Side-chain replacements in a minibinder against a VbhA antitoxin domain protein

The starting design was a 94-residue minibinder modelled against an antitoxin VbhA domain-containing protein from Cyanophyceae. It faced the target with its third and fourth helices and the loop between them. All structures and effects on binding described here were computed, not measured in a laboratory.

Target sequence: MTRIRDVVQKALASGYLTVEAENQLRRLLTTRYDLEDLNAFMTLQEAAMNGNVRQESRERCGIK

Starting design: SERIRKEMLELIKYIQENELSPEKTVELVLEFLKDKSAEQIDIAKRAVFGAMKKAMKEAEEAGENYVDKPSMKALVLIYFVVRSKLGERVKEEN

On binder helix 3, F49 lay against target M42, Q45, E46 and M49, and K53 formed a salt bridge with target E46. Loop residues Y66 and V67 together covered target Y33, D34, L35 and L38. On helix 4, Y79 and F80 met target F41, R83 paired with target E22, and V90 reached target C61.

The first mutant, Y79→S, was predicted to compromise binding severely. The tyrosine had rested on target F41 and Q45 and hydrogen-bonded to the latter, whereas with serine the binder could not be placed reliably. Serine was probably too short to supply either interaction.

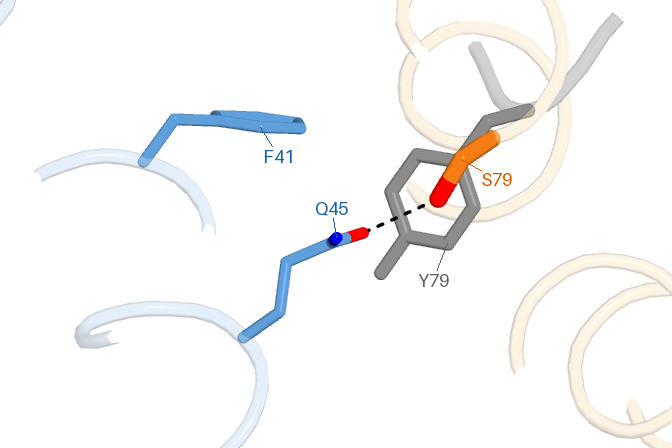
Y79→S beside target F41 and Q45, with the old side chain in gray, the new one in orange and target residues in blue. Dashes in these pictures mark polar contacts in a single prediction; the text counts only contacts that most of the models share.

K53→M + V90→L made the binder far inferior to the starting design in modelled binding. Methionine touched target M42 but gave up the salt bridge to target E46, and leucine found no stable partner. Binder D42 and K45 also lost contacts. The missing charge pair was a plausible cause, although neither replacement was tested alone.

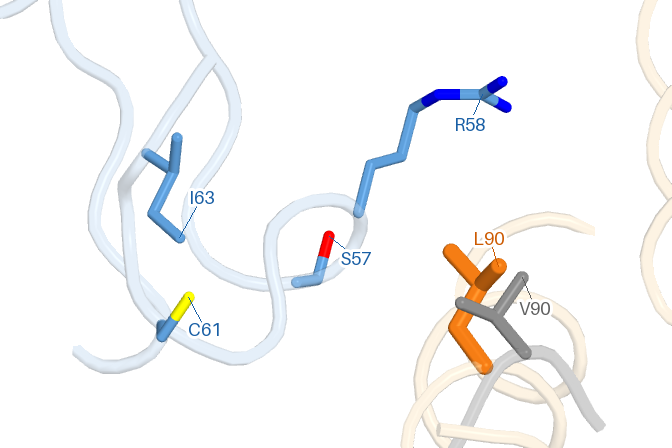
V90→L with target S57, R58, C61 and I63.

Next to the starting design, the V67→H mutant was predicted to bind worse. Histidine kept the loop's contacts with target Y33, D34 and L35 and added target L38. Its larger, more polar ring may have suited this partly hydrophobic patch less well than valine, despite the extra reach.

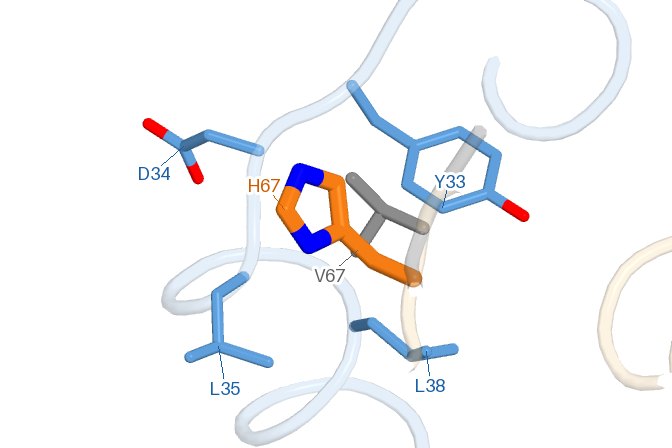
V67→H with target Y33, D34, L35 and L38.

F80→N was expected to leave the binder better able to bind the target. Phenylalanine had touched target L25, R26, L29 and F41. Asparagine kept only R26 and L29, but hydrogen-bonded to the backbone of target R26. Elsewhere, binder D42 gained a salt bridge to target R58, while binder R83 lost its bridge to target E22. The new polar contacts may have outweighed the losses, and this mutant became the working design.

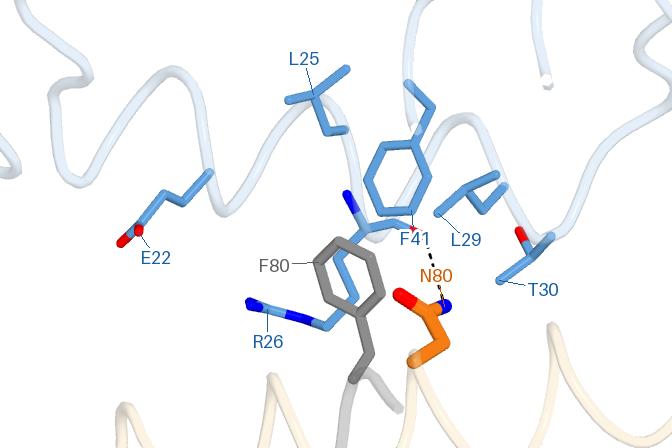
F80→N with target E22, L25, R26, L29, T30 and F41.

Y66→F + V67→I sharply reduced predicted affinity. In the working design, Y66 hydrogen-bonded to target N39 and touched target L35 and L38. Phenylalanine, lacking the hydroxyl, retained only L35, while the neighbouring isoleucine lost valine's contact with that same leucine. Either replacement could have spoiled the fit of the loop.

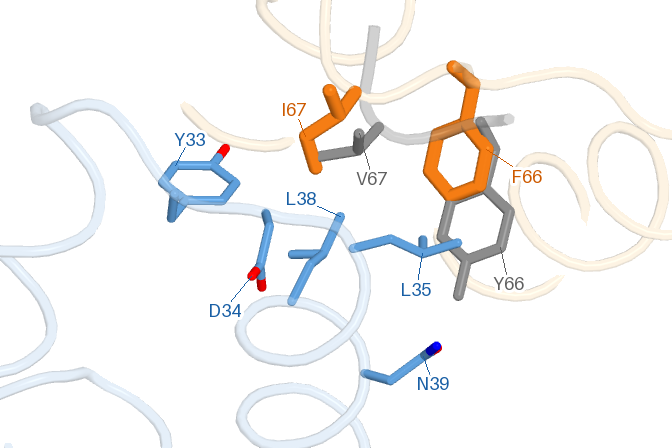
Y66→F + V67→I with target Y33, D34, L35, L38 and N39.

In the modelled complex, R46→Q was an affinity-reducing change. Glutamine on helix 3 still touched target M49 and removed a positive charge near target R58, which might have seemed helpful. However, binder Y79 lost the contact it made with target M49 in the working design, so poorer packing around that methionine may have outweighed any electrostatic relief.

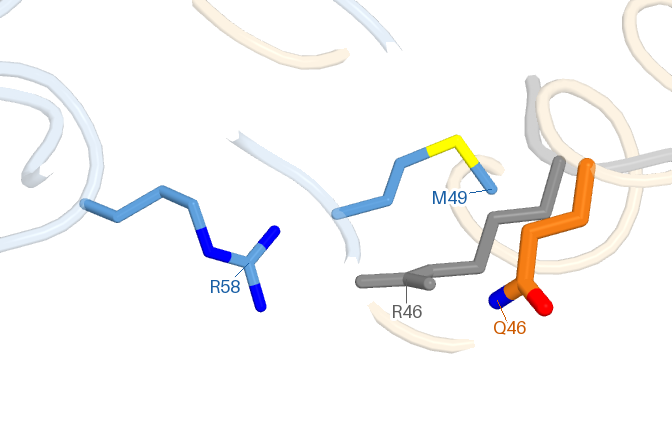
R46→Q with target M49 and R58.

By prediction, F49→L appeared to weaken binding greatly. Leucine stayed against target M42, Q45 and M49 but no longer reached target E46. Binder M52 and M56 gained contacts, while binder V67, V76 and Y79 lost some. This suggested that the broad aromatic ring helped seat the surrounding interface.

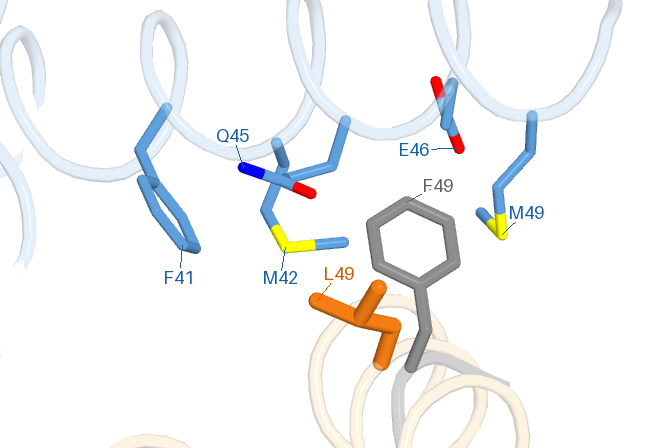
F49→L with target F41, M42, Q45, E46 and M49.

D42→W left the binder far behind the working design in computed binding. The helix 3 aspartate had formed a salt bridge with target R58, which tryptophan only grazed, and binder R83 now lay near the like-charged target R26. A bulky, neutral ring was presumably a poor substitute for a small acid beside an arginine.

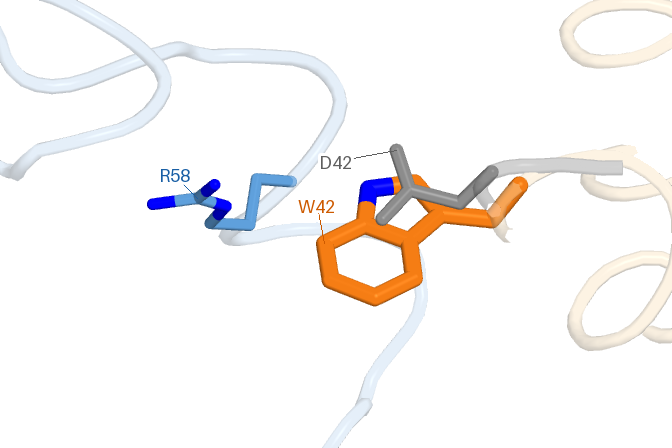
D42→W with target R58.

Compared with the working design, the V90→I mutant was predicted to bind better. Valine, near the end of helix 4, had rested on target C61 and I63, whereas isoleucine made only glancing contact with target S57, R58, C61 and I63. These contacts did not explain the gain, although binder R46 no longer sat near the positive charge of target R58. I90 joined N80 in the working design.

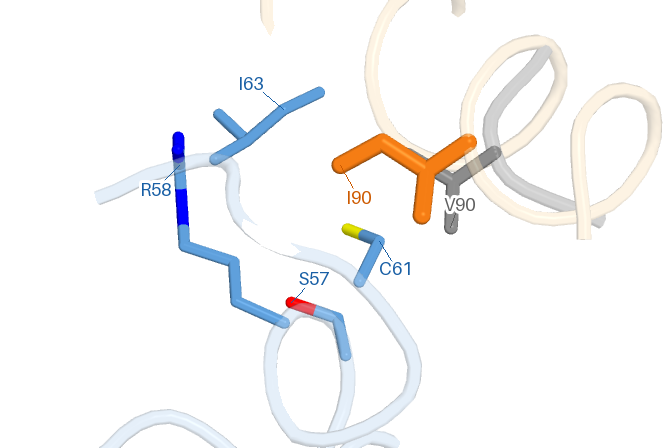
V90→I with target S57, R58, C61 and I63.

M52→I + S84→E was expected to leave the binder much less able to bind. Isoleucine kept the helix 3 contact with target M42, and glutamate settled against target R26, which serine had only brushed. Binder V67 and V76 both lost target L38. Branching at position 52 may have disturbed the packing, but its effect could not be separated from that of the glutamate.

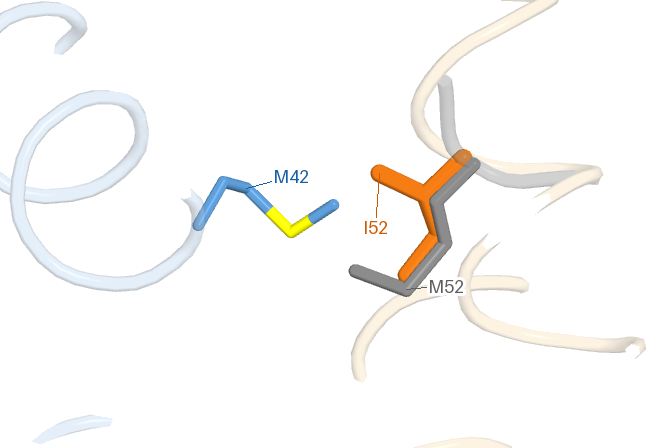
M52→I with target M42.

D68→T greatly lowered computed affinity. The loop aspartate had only skimmed target R32, threonine held no consistent contact, and binder V76 lost target L38. Such small changes did not account for so large an effect, though the aspartate may have helped shape the loop.

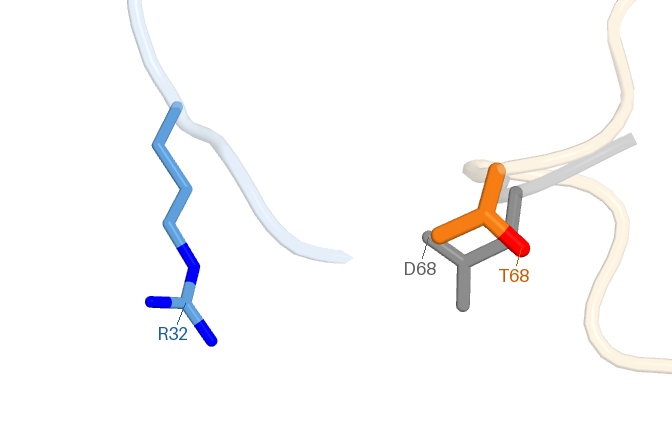
D68→T with target R32.

S84→Q + I90→Y was a roughly affinity-neutral change in the model. Glutamine lay against target R26, and tyrosine turned light touches on target S57, R58, C61 and I63 into firmer packing, with a hydrogen bond to R58. The added contacts brought no evident benefit, and neither replacement was kept.

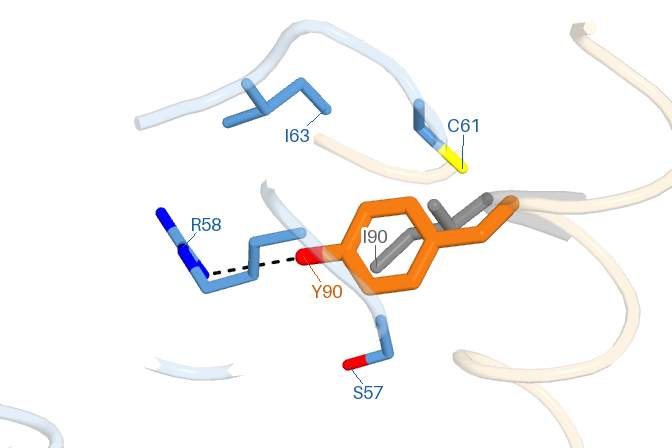
I90→Y with target S57, R58, C61 and I63.

F49→L, retested with I90 present, was again predicted to compromise binding severely. As before, leucine failed to reach target E46 and binder V76 lost target L38. New packing by binder K53 and S84 apparently did not compensate, strengthening the inference that this site needed the larger, flat side chain.

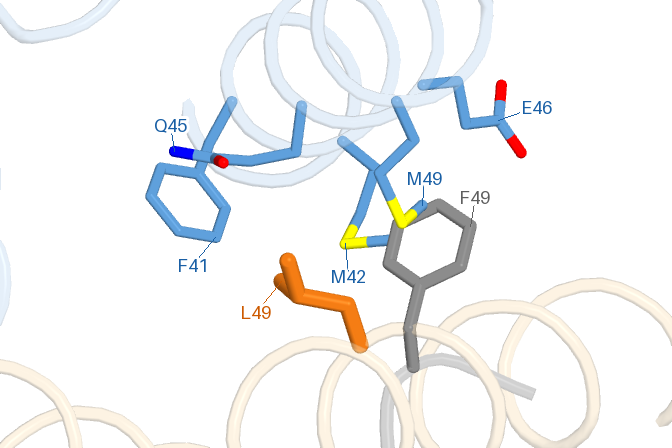
F49→L among target F41, M42, Q45, E46 and M49.

N94→H left the binder about on par with the working design in predicted binding. The binder's C-terminal residue exchanged a contact with target R60 for one with target C61, as might be expected of a tolerant position at the rim of an interface. Asparagine was retained.

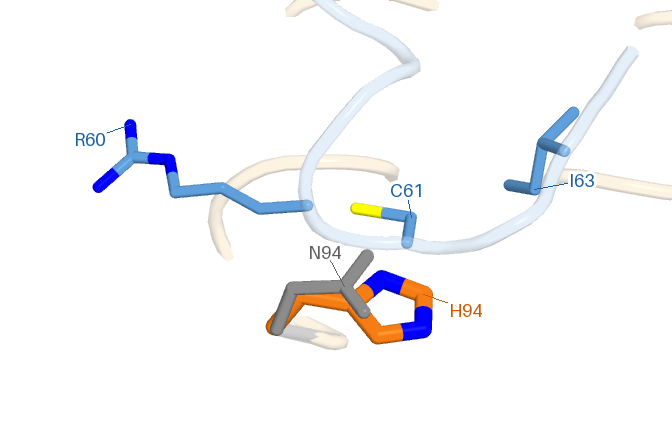
N94→H with target R60, C61 and I63.

Next to the working design, the Y79→R mutant bound far worse in the model. Tyrosine had contacted target F41, Q45 and M49 and hydrogen-bonded to Q45. Arginine made no lasting contact, and the binder adopted a different pose. Together with the serine result, this suggested that length and polarity could not stand in for the aromatic ring.

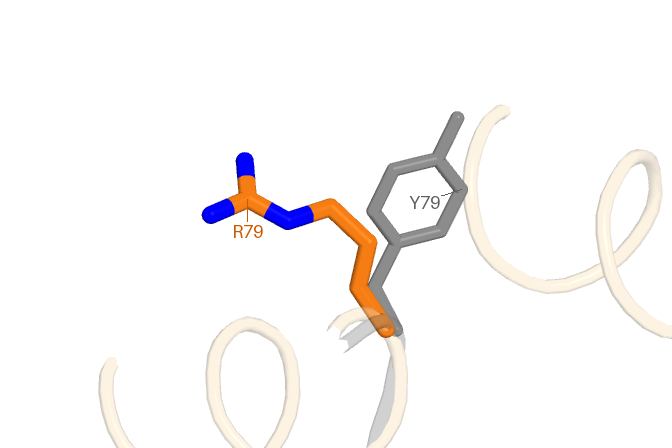
Y79→R, with the old binder laid onto the new pose and no target residue near enough to draw.

N80→Y was expected to leave the binder less able to bind the target. Tyrosine reached target F41 and hydrogen-bonded to the backbone of target E22 in place of R26. Binder R83 regained its salt bridge to target E22, and binder D42 lost its bridge to target R58. This resembled the arrangement with phenylalanine, so a large ring at position 80 may have imposed a less favorable fit.

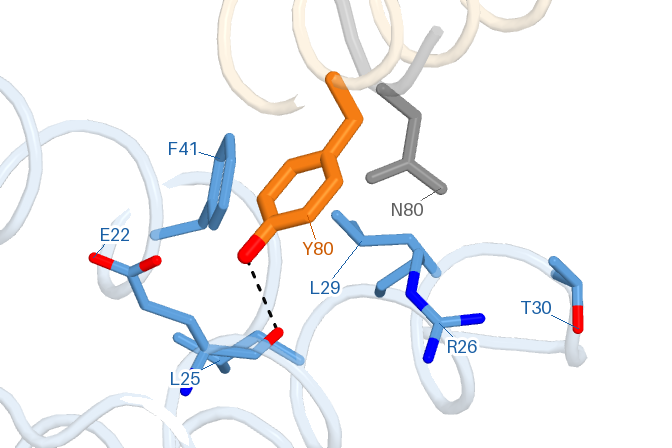
N80→Y with target E22, L25, R26, L29, T30 and F41.

R83→D + S84→K boosted predicted affinity. Arginine had touched target F41 and hydrogen-bonded to the backbone of target E22. Aspartate instead formed salt bridges with target R26 and R58, despite lying near the acidic E22, and lysine rested against target R26. Binder R46 gained a hydrogen bond to the backbone of target M49, while binder D42 lost its bridge to target R58. The charge reversal plausibly suited the target arginines, although neither replacement was isolated. Both entered the working design.

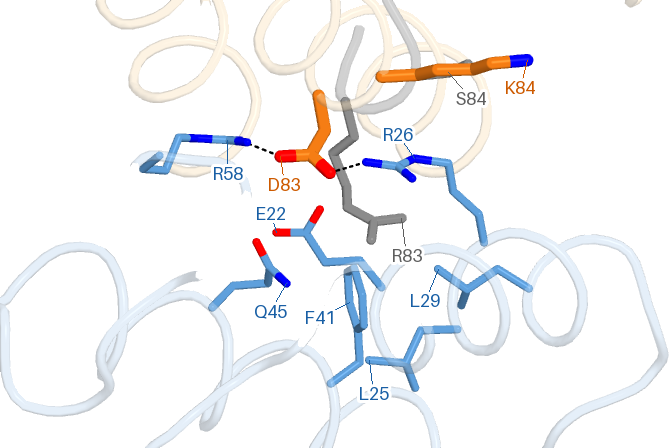
R83→D + S84→K with target E22, L25, R26, L29, F41, Q45 and R58.

In the computed complex, V67→M was an affinity-reducing change. Methionine kept valine's contacts and added target L38, but binder M72 lost that leucine, and the salt bridge to target R58 passed from binder D83 back to D42. As with histidine, a larger side chain seemed to fit this loop position less well.

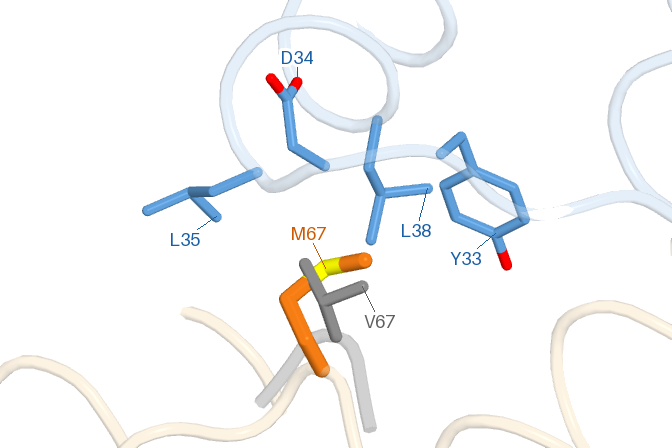
V67→M with target Y33, D34, L35 and L38.

The best design overall carried F80→N + R83→D + S84→K + V90→I. It was predicted to bind far better than the starting design, and its interface was modelled with confidence.

Final design: SERIRKEMLELIKYIQENELSPEKTVELVLEFLKDKSAEQIDIAKRAVFGAMKKAMKEAEEAGENYVDKPSMKALVLIYNVVDKKLGERIKEEN

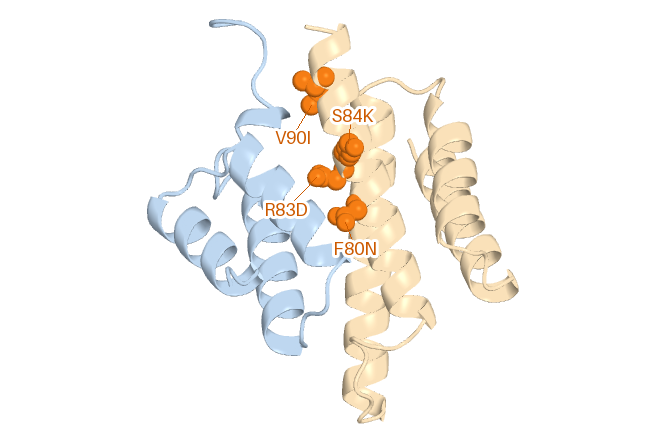
The whole final complex, with the target in pale blue, the binder in pale orange and side chains that differ from the start as orange spheres.

Taken together, the predictions favored an aromatic centre, with binder F49 and Y79 covering the helical target surface from F41 to M49 and the tyrosine hydrogen-bonding to target Q45. In the binder loop they favored Y66, bonded to target N39, followed by a compact valine at 67 and aspartate at 68. Near target R26 and R58 they preferred polar chemistry: a small amide at binder position 80, and aspartate at 83 together with lysine at 84. Isoleucine was preferred to valine at 90, while position 94 tolerated histidine.

The predictions also favored keeping binder D42 and R46 and, less certainly, M52 and K53, which like Y66 were changed only in double mutants. The changes to avoid were removing the ring at binder position 49 or 79, placing a ring at 42 or 80, and enlarging residue 67, even where the larger side chain touched more of the target.